# Designing a nanobody against a putative quinol monooxygenase

The target is a putative quinol monooxygenase from Alphaproteobacteria.

Target sequence: MLIAIVDFHVAAEDRQAAIDFLMDEAPAITAMPGNRGHRVVTNAGTDTHVGLIHEWETPDAFAAYLASPVFSRSGETLRPMMTAPPTSRRLVAEPHDDSAA

Starting nanobody, numbered sequentially along the chain: QVQLQESGGGLVQAGGSLRLSCAASGSISSFTMVTWYRQAPGKQREWVATMLNGKRKYYASSVEGRFTLSRDNAKNTVYLQMNSLKPEDTAVYYCNLHQRGGGYWGQGTQVTVSS

Predicted starting complex, target first:
């Protein structure tokens, strides 16, 4: 499984617009082959943070998303609102708790 | 339901000016995010400018200083004033309005800048 974590900051008065935009994209992204999750998150300690967590079955499914018009539109639309460069982490994950149950 | 209509495109000489309009009708809650994109033949759509919350304005580096966003709330219209036009500004220009509950596109307006 691939986990993609993106964090960025906007002006506090713009945060809800960024959240709404990302939430309205959710149906298109969750319908893509291999998507396992799409979550918009905020850090409770600030009113400027927006985060995005995606779960993808494979790196190939994630690569297809990166090549999609949806990804291009998201980046072009949101980047001008950002007060600093976004951070992006891409993790390959395996089940950690292999319970004997 | 929201419908958008772009207008104000046309043919203009290099160095000239045009003003594009993006008029919104239907159930408008606010101008939360209004974005202009453009697409030249054979190229991908390119971001041009965004008006956020009807106030903050952002421009692509290729147009900054030449293009200006404004709005008329009484007419539910956002304008893109394009000055010092160059042949490379030739494209179909699209507006997109995003508000709570949806994003909407116009059909586009052609801008052609001759040298």
């Amino acid at each position: 499984m691939l986990i993609a974590i993106v964090d960025f900051h906007v002006a506090a008065e713009d945060r809800q617009a960024a959240i709404d935009f990302l939430m309205d994209e959710a149906p298109a992204i969750t319908a893509m082959p291999g998507n396992r999750g799409h979550r918009v998150v905020t850090n409770a300690g600030t009113d400027t943070h927006v985060g995005l967590i995606h779960e993808w079955e494979t790196p190939d499914a994630f690569a297809a998303y990166l090549a999609s018009p949806v990804f291009s539109r998201s980046g072009e639309t949101l980047r001008p609102m950002m007060t600093a460069p976004p951070t992006s982490r891409r993790l390959v994950a395996e089940p950690h708790d292999d319970s004997a149950a | 339901q929201v419908q958008l209509q772009e207008s104000g495109g046309g043919l203009v000489q290099a160095g000239g000016s045009l003003r594009l309009s993006c008029a919104a009708s239907g159930s408008i809650s606010s101008f939360t995010m209004v974005t202009w994109y453009r697409q030249a033949p054979g190229k991908q759509r390119e971001w041009v400018a965004t008006m956020l919350n009807g106030k903050r304005k952002y421009y692509a580096s290729s147009v900054e200083g030449r293009f200006t966003l404004s709005r008329d709330n009484a007419k539910n219209t956002v304008y893109l004033q394009m000055n010092s036009l160059k042949p490379e500004d030739t494209a179909v220009y699209y507006c997109n309005l995003h508000q709570r509950g949806g994003g909407y596109w116009g059909q586009g307006t052609q801008v052609t800048v001759s040298s």

All structures and effects on binding described here are a prediction model's estimates, presumably reasonable but not measured.

## CDR3 and the nearby CDR2 loop

Step 1 makes the mutation G101S in the binder's CDR3, and predicted affinity increases. Neither the glycine nor the serine holds a steady contact with the target, so the visible changes lie elsewhere. The binder's framework residue W105 comes to rest against target R73, while binder T32 leaves target A17 and binder N53 loses its hydrogen bond to target D14. Serine allows fewer backbone conformations than glycine and may steady the loop, but the contacts do not establish a cause. G101S is carried forward in the running best.

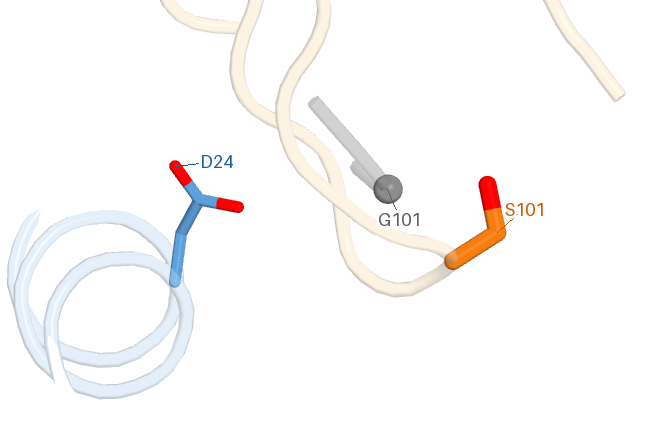
G101S near target D24, with the old side chain in gray, the new one in orange and target residues in blue. Only one of the repeated predictions is pictured each time, with dashes for its possible hydrogen bonds; only those that persist from model to model count as bonds in the text.

Step 2 tries N96F, at the base of CDR3. Predicted affinity decreases. The asparagine has no steady contact to lose, and the phenylalanine variant cannot be placed on the target with confidence, so contacts offer no explanation. The large ring may be hard to accommodate among the binder residues that surround it in this design. The running best keeps N96.

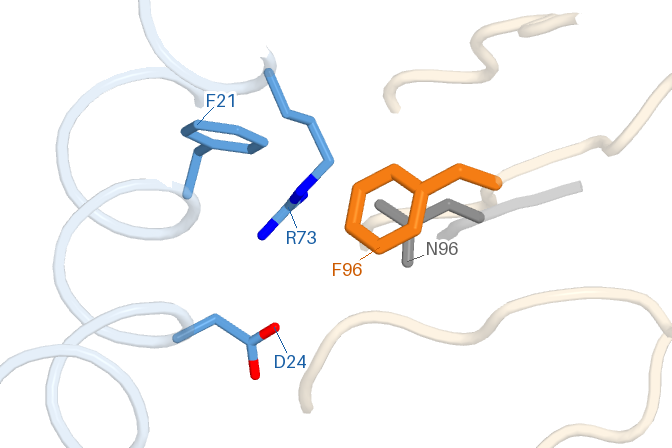
N96F, shown with target F21, D24 and R73.

With G54A in CDR2, step 3 leaves predicted affinity essentially unchanged. Position 54 makes no lasting contact with the target as either residue, which suggests that the added methyl group has little to do. A new contact between binder Q44, in the framework, and target P69 brings no clear benefit, and the mutation is not kept.

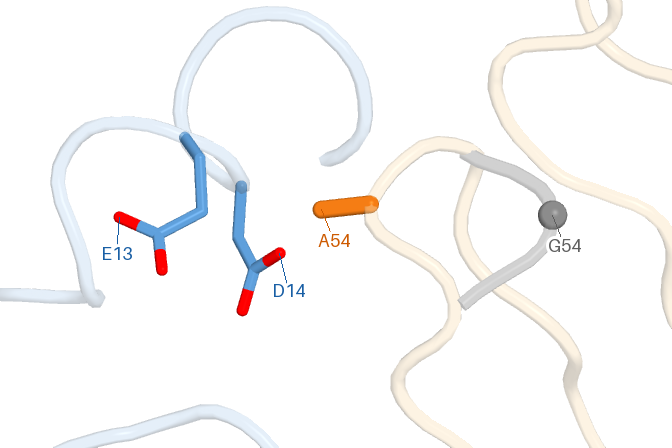
G54A near target E13 and D14, with the old binder laid onto the new pose.

## Side chains facing target F21 and M81

Step 4 introduces H98R in CDR3, and predicted affinity decreases sharply. In the running best, binder H98 lies against target F21 and D24 and forms a hydrogen bond with D24. Arginine might seem a natural partner for that aspartate, yet the variant has no reliable binding pose. A likely reason is that this position also faces the nonpolar ring of F21, where a long, charged side chain would be costly to bury. H98 stays.

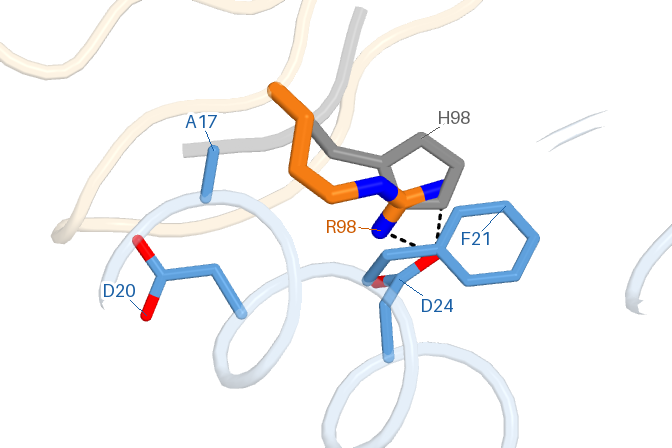
H98R, shown with target A17, D20, F21 and D24.

In step 5, L52F in CDR2 brings a large decrease in predicted affinity. Binder L52 fits against target D14 and M81, and with phenylalanine the model no longer settles on a complex. Both side chains are hydrophobic, so the difference is probably one of size and shape: a flat, rigid ring may not fit where a branched leucine does. The leucine is retained.

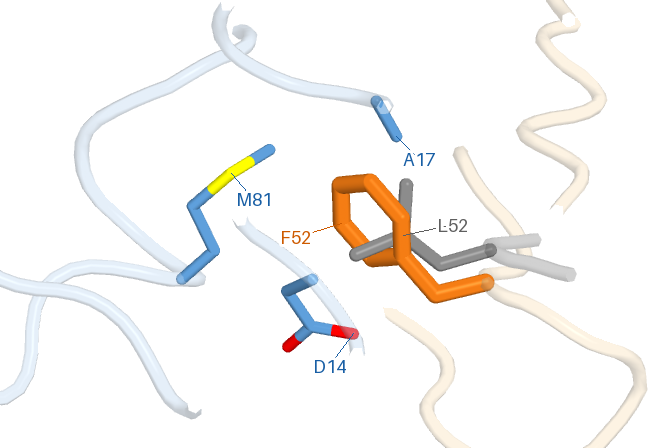
L52F, shown with target D14, A17 and M81.

## Combinations across the loops

Step 6 combines F31W+L52M+Y58R, and predicted affinity decreases steeply. Before the change, binder F31 in CDR1 touches target Q16, binder L52 touches target D14 and M81, and binder Y58 in CDR2 covers target P80 and M81. Afterwards there is no dependable pose to inspect. The mutations enlarge one ring, unbranch the leucine and put a charge beside a nonpolar patch. Any of these could be responsible, and none is kept.

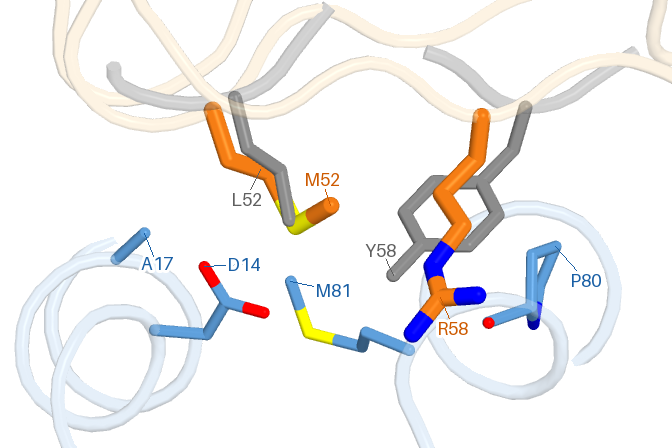
L52M and Y58R, shown with target D14, A17, P80 and M81.

Predicted affinity also decreases greatly in step 7, with F31M+Y58D+G103H. Besides the aromatic contacts of binder F31 and Y58, this set puts at risk a hydrogen bond from the backbone of binder G103, in CDR3, to target D24. The variant's placement is uncertain. Aspartate would be a poor substitute for a ring lying on proline and methionine, and histidine could reshape the loop at 103, but the effects cannot be separated. The running best is unchanged.

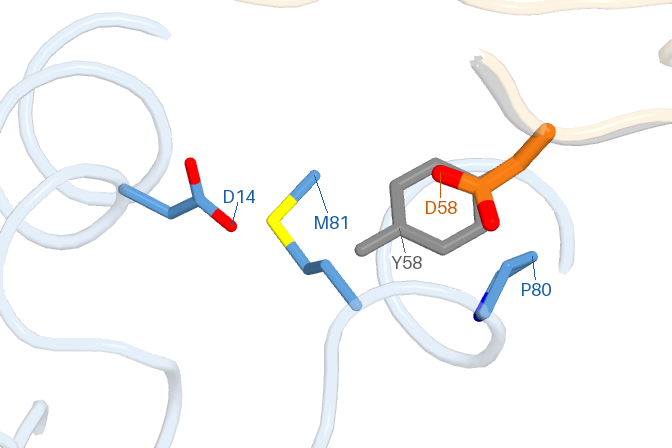
Y58D near target D14, P80 and M81, with the variant laid onto the earlier design's pose.

Step 8 tests F31L+L52H+R100S, for which predicted affinity again decreases by a wide margin. In the running best, binder R100 in CDR3 hydrogen-bonds to target Q16 and, through its backbone, to target D20. Serine lacks its reach and charge, leucine at 31 offers Q16 less surface, and histidine at 52 brings a polar ring to target M81. No convincing complex emerges, and the set is dropped. Because F31 has changed only alongside other residues, these steps do not show whether it matters by itself.

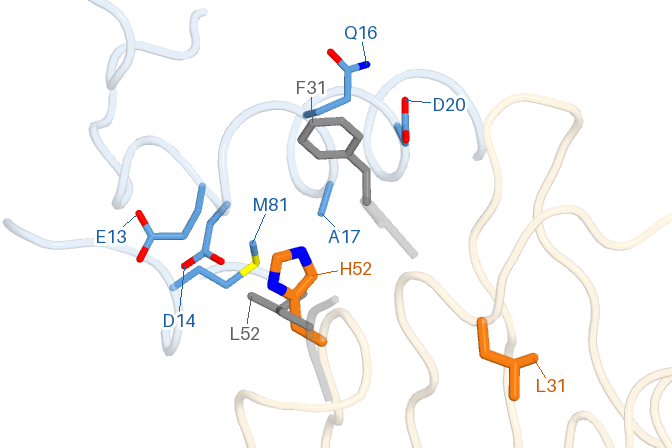
L52H and F31L, shown with target E13, D14, Q16, A17, D20 and M81.

## Around the target's acidic residues

Step 9 makes G103K alone, and the decrease in predicted affinity is large. Binder G103 reaches target D24 with its backbone. Lysine could in principle keep that bond and add a favorable charge, but the variant finds no well-defined pose. Glycine can adopt backbone angles and approach distances that are difficult for other residues, and this loop may depend on that freedom. G103 remains.

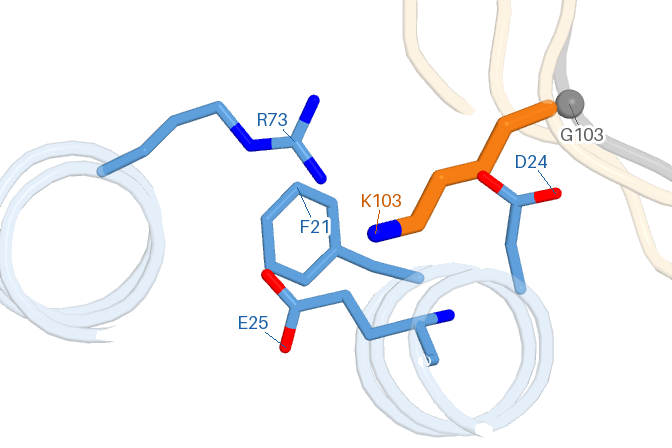
G103K near target F21, D24, E25 and R73, with the variant laid onto the earlier design's pose.

In step 10, predicted affinity decreases strongly with R56A in CDR2. Binder R56 forms a salt bridge with target D14, which sits next to another acidic residue, target E13. Alanine has neither the charge nor the length to maintain it, and the modelled complex becomes unreliable. This suggests that the salt bridge helps to anchor CDR2, and the mutation is discarded.

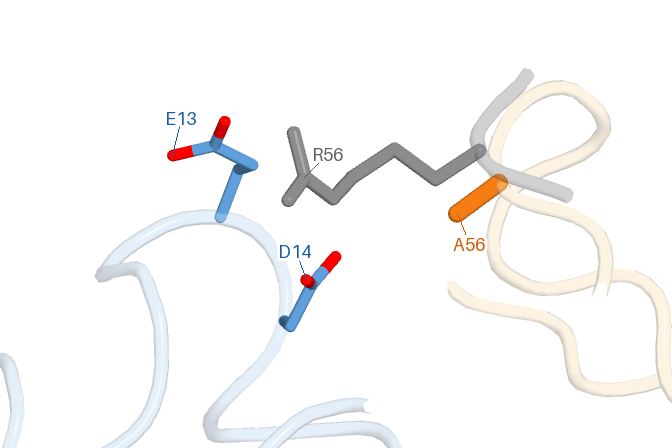
R56A, shown with target E13 and D14.

Step 11 places R56H at the same position, and predicted affinity decreases heavily here too. Again, no trustworthy pose replaces the one with the salt bridge to target D14. Histidine can donate hydrogen bonds, but it is shorter than arginine and mostly uncharged at neutral pH. Together, the two substitutions imply that this site needs a positive charge on a long side chain. R56 stays in the running best.

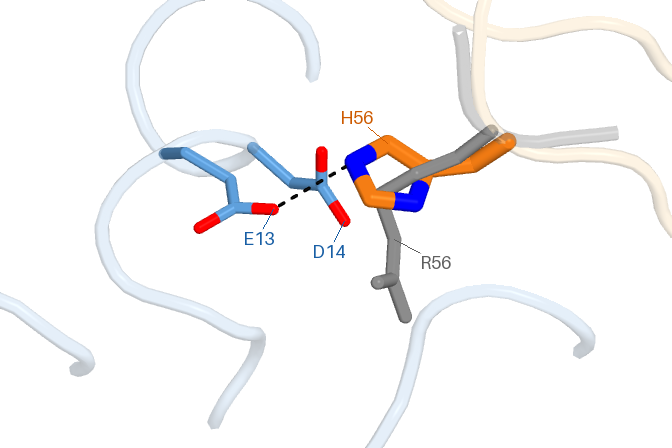
R56H, shown with target E13 and D14.

For L52R+H98Y+G103D in step 12, the result is a large decrease in predicted affinity. The mutations affect binder L52 on target D14 and M81, binder H98 on target F21 and D24, and the backbone bond from binder G103 to D24. The variant's own contacts cannot be read with confidence. Charge beside M81, a larger ring beside F21 and an aspartate facing another aspartate are all plausible liabilities, though none is isolated here. The set is not kept.

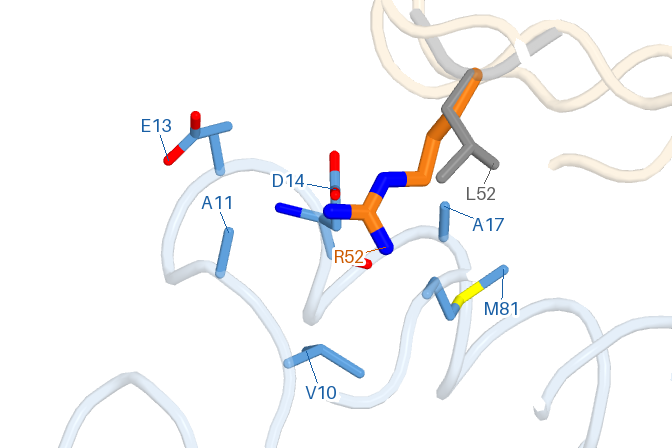
L52R near target E13, D14, A17 and M81, with the variant laid onto the earlier design's pose.

Step 13 changes a neighboring CDR3 glycine with G102N, and predicted affinity decreases sharply. Binder G102 only grazes target D24, yet the asparagine variant lacks a credible pose. So faint a contact does not explain so large an effect. Asparagine may shift the loop's preferred shape in this design, which would not mean that every side chain does. The running best still carries only G101S.

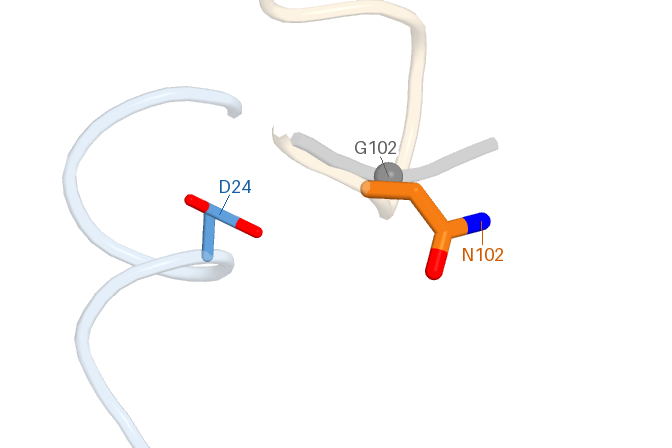
G102N near target D24, with the variant laid onto the earlier design's pose.

## The helical surface from target E13 to D24

Step 14 returns to position 98 with H98L, and predicted affinity increases greatly. The histidine's hydrogen bond to target D24 disappears, but the leucine keeps the packing against target F21 and D24 and extends it to target D20. Elsewhere, binder R100 trades its hydrogen bond with target Q16 for a packing contact, and binder M33 moves off target F21.

The likely lesson is that this spot rewards a compact nonpolar side chain, despite the aspartates around it. Leucine can lie on the F21 ring and the carbon portions of the aspartates without burying polar atoms of its own. That reading fits the loss with arginine and is compatible with the combination containing tyrosine. H98L joins the running best.

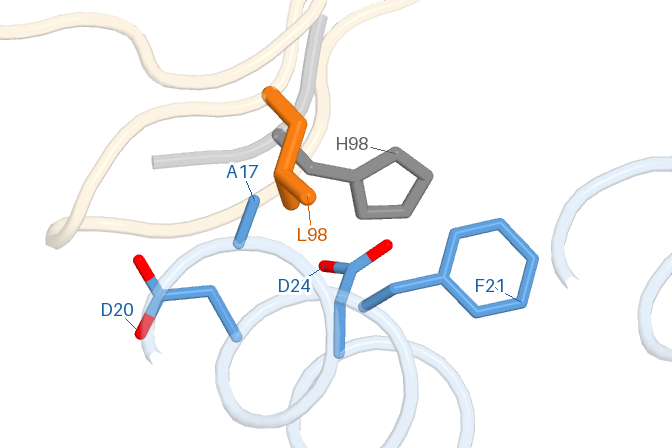
H98L, shown with target A17, D20, F21 and D24.

In step 15, N53V in CDR2 makes little difference to predicted affinity. In the current running best, binder N53 hydrogen-bonds to the backbone of target E13 and to target D14. Valine makes no steady contact, while binder M33 gains contacts with target A17 and F21. The new packing may offset the lost bonds, or those bonds may be worth little because water can replace them. N53 is retained.

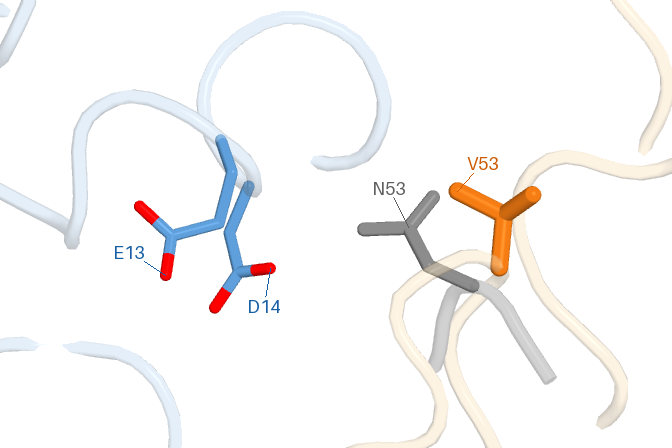
N53V, shown with target E13 and D14.

Step 16 applies R56K+N96F+G102K, and predicted affinity increases. Binder R56 by now forms salt bridges with target E13 and D14. Lysine preserves them and also lies against D14, consistent with the need for a long, positive side chain. Binder N96 only brushes target R73, whereas F96 settles against both R73 and target F21, offering a ring to an arginine and an aromatic neighbor. Binder K102, like the glycine before it, scarcely reaches target D24.

The surrounding contacts shift as well. Binder M33 gains packing with target F21 and T77, and binder S101 gains a hydrogen bond to target D20. Binder W47 leaves T77, and binder R100 loses its contact with target Q16 and a salt bridge to D20.

No single mutation can take the credit. N96F alone lowered predicted affinity in step 2, when position 98 was histidine, so its effect may depend on L98, or its companions may outweigh a cost. Likewise, K102 shows that glycine is not indispensable there in this context. All three mutations are carried forward.

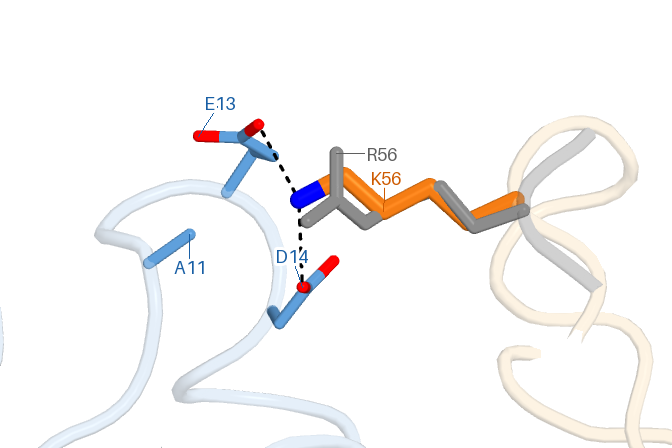
R56K, shown with target A11, E13 and D14.

Step 17 tries L52D, and predicted affinity decreases steeply. Binder L52 still rests on target D14 and M81, and the aspartate variant cannot be positioned reliably. Aspartate is similar in shape to leucine, but it would probably repel D14 and offer M81 little nonpolar surface. With the phenylalanine result, this suggests that position 52 needs both leucine's shape and its hydrophobicity. The mutation is not kept.

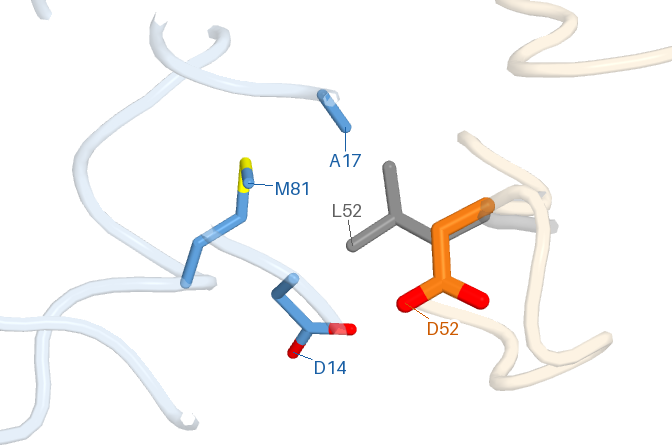
L52D near target D14, A17 and M81, with the variant laid onto the earlier design's pose.

## What this target wants from a binder

The overall best is the design from step 16, carrying R56K+N96F+H98L+G101S+G102K. Its predicted affinity is far higher than that of the starting nanobody, and its interface is modelled with confidence.

Final sequence: QVQLQESGGGLVQAGGSLRLSCAASGSISSFTMVTWYRQAPGKQREWVATMLNGKKKYYASSVEGRFTLSRDNAKNTVYLQMNSLKPEDTAVYYCFLLQRSKGYWGQGTQVTVSS

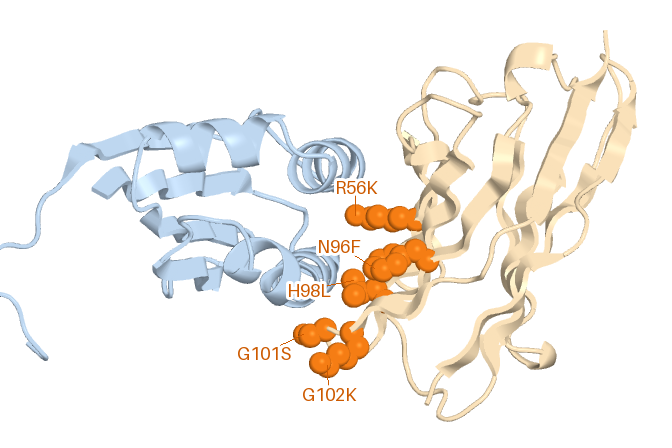
The whole final complex, with the target in pale blue, the binder in pale orange and the side chains that differ from the start as orange spheres.

The predictions favor well-fitted nonpolar side chains on the target's helical surface around F21 and M81. Leucine at binder position 98, against target D20, F21 and D24, gives the largest gain traceable to one mutation. Leucine at binder position 52, against target D14 and M81, is preferred to both replacements tried alone. Binder M33 and F96 add packing on F21, although F96 appears in an improved design only together with other changes.

Around this core, the predictions favor a long, positive side chain at binder position 56, arginine or lysine, to pair with target E13 and D14. They also favor serine at 101, which ends up bonded to target D20, and glycine at 103, whose backbone meets target D24. The hydrogen bonds of binder N53 appear dispensable. Binder Y58 on target P80, and the framework residues Y37, W47 and W105 along target R73, E76, T77 and P80, complete the modelled interface, but none is tested alone.

The predictions argue against arginine at 98, phenylalanine or aspartate at 52, short uncharged residues at 56, lysine at 103 and, in the setting tested, asparagine at 102. A nearby acidic residue on the target is not reason enough to add a positive charge: the predictions favor one at 56, while at 98 and 103 nonpolar fit and backbone geometry appear to matter more.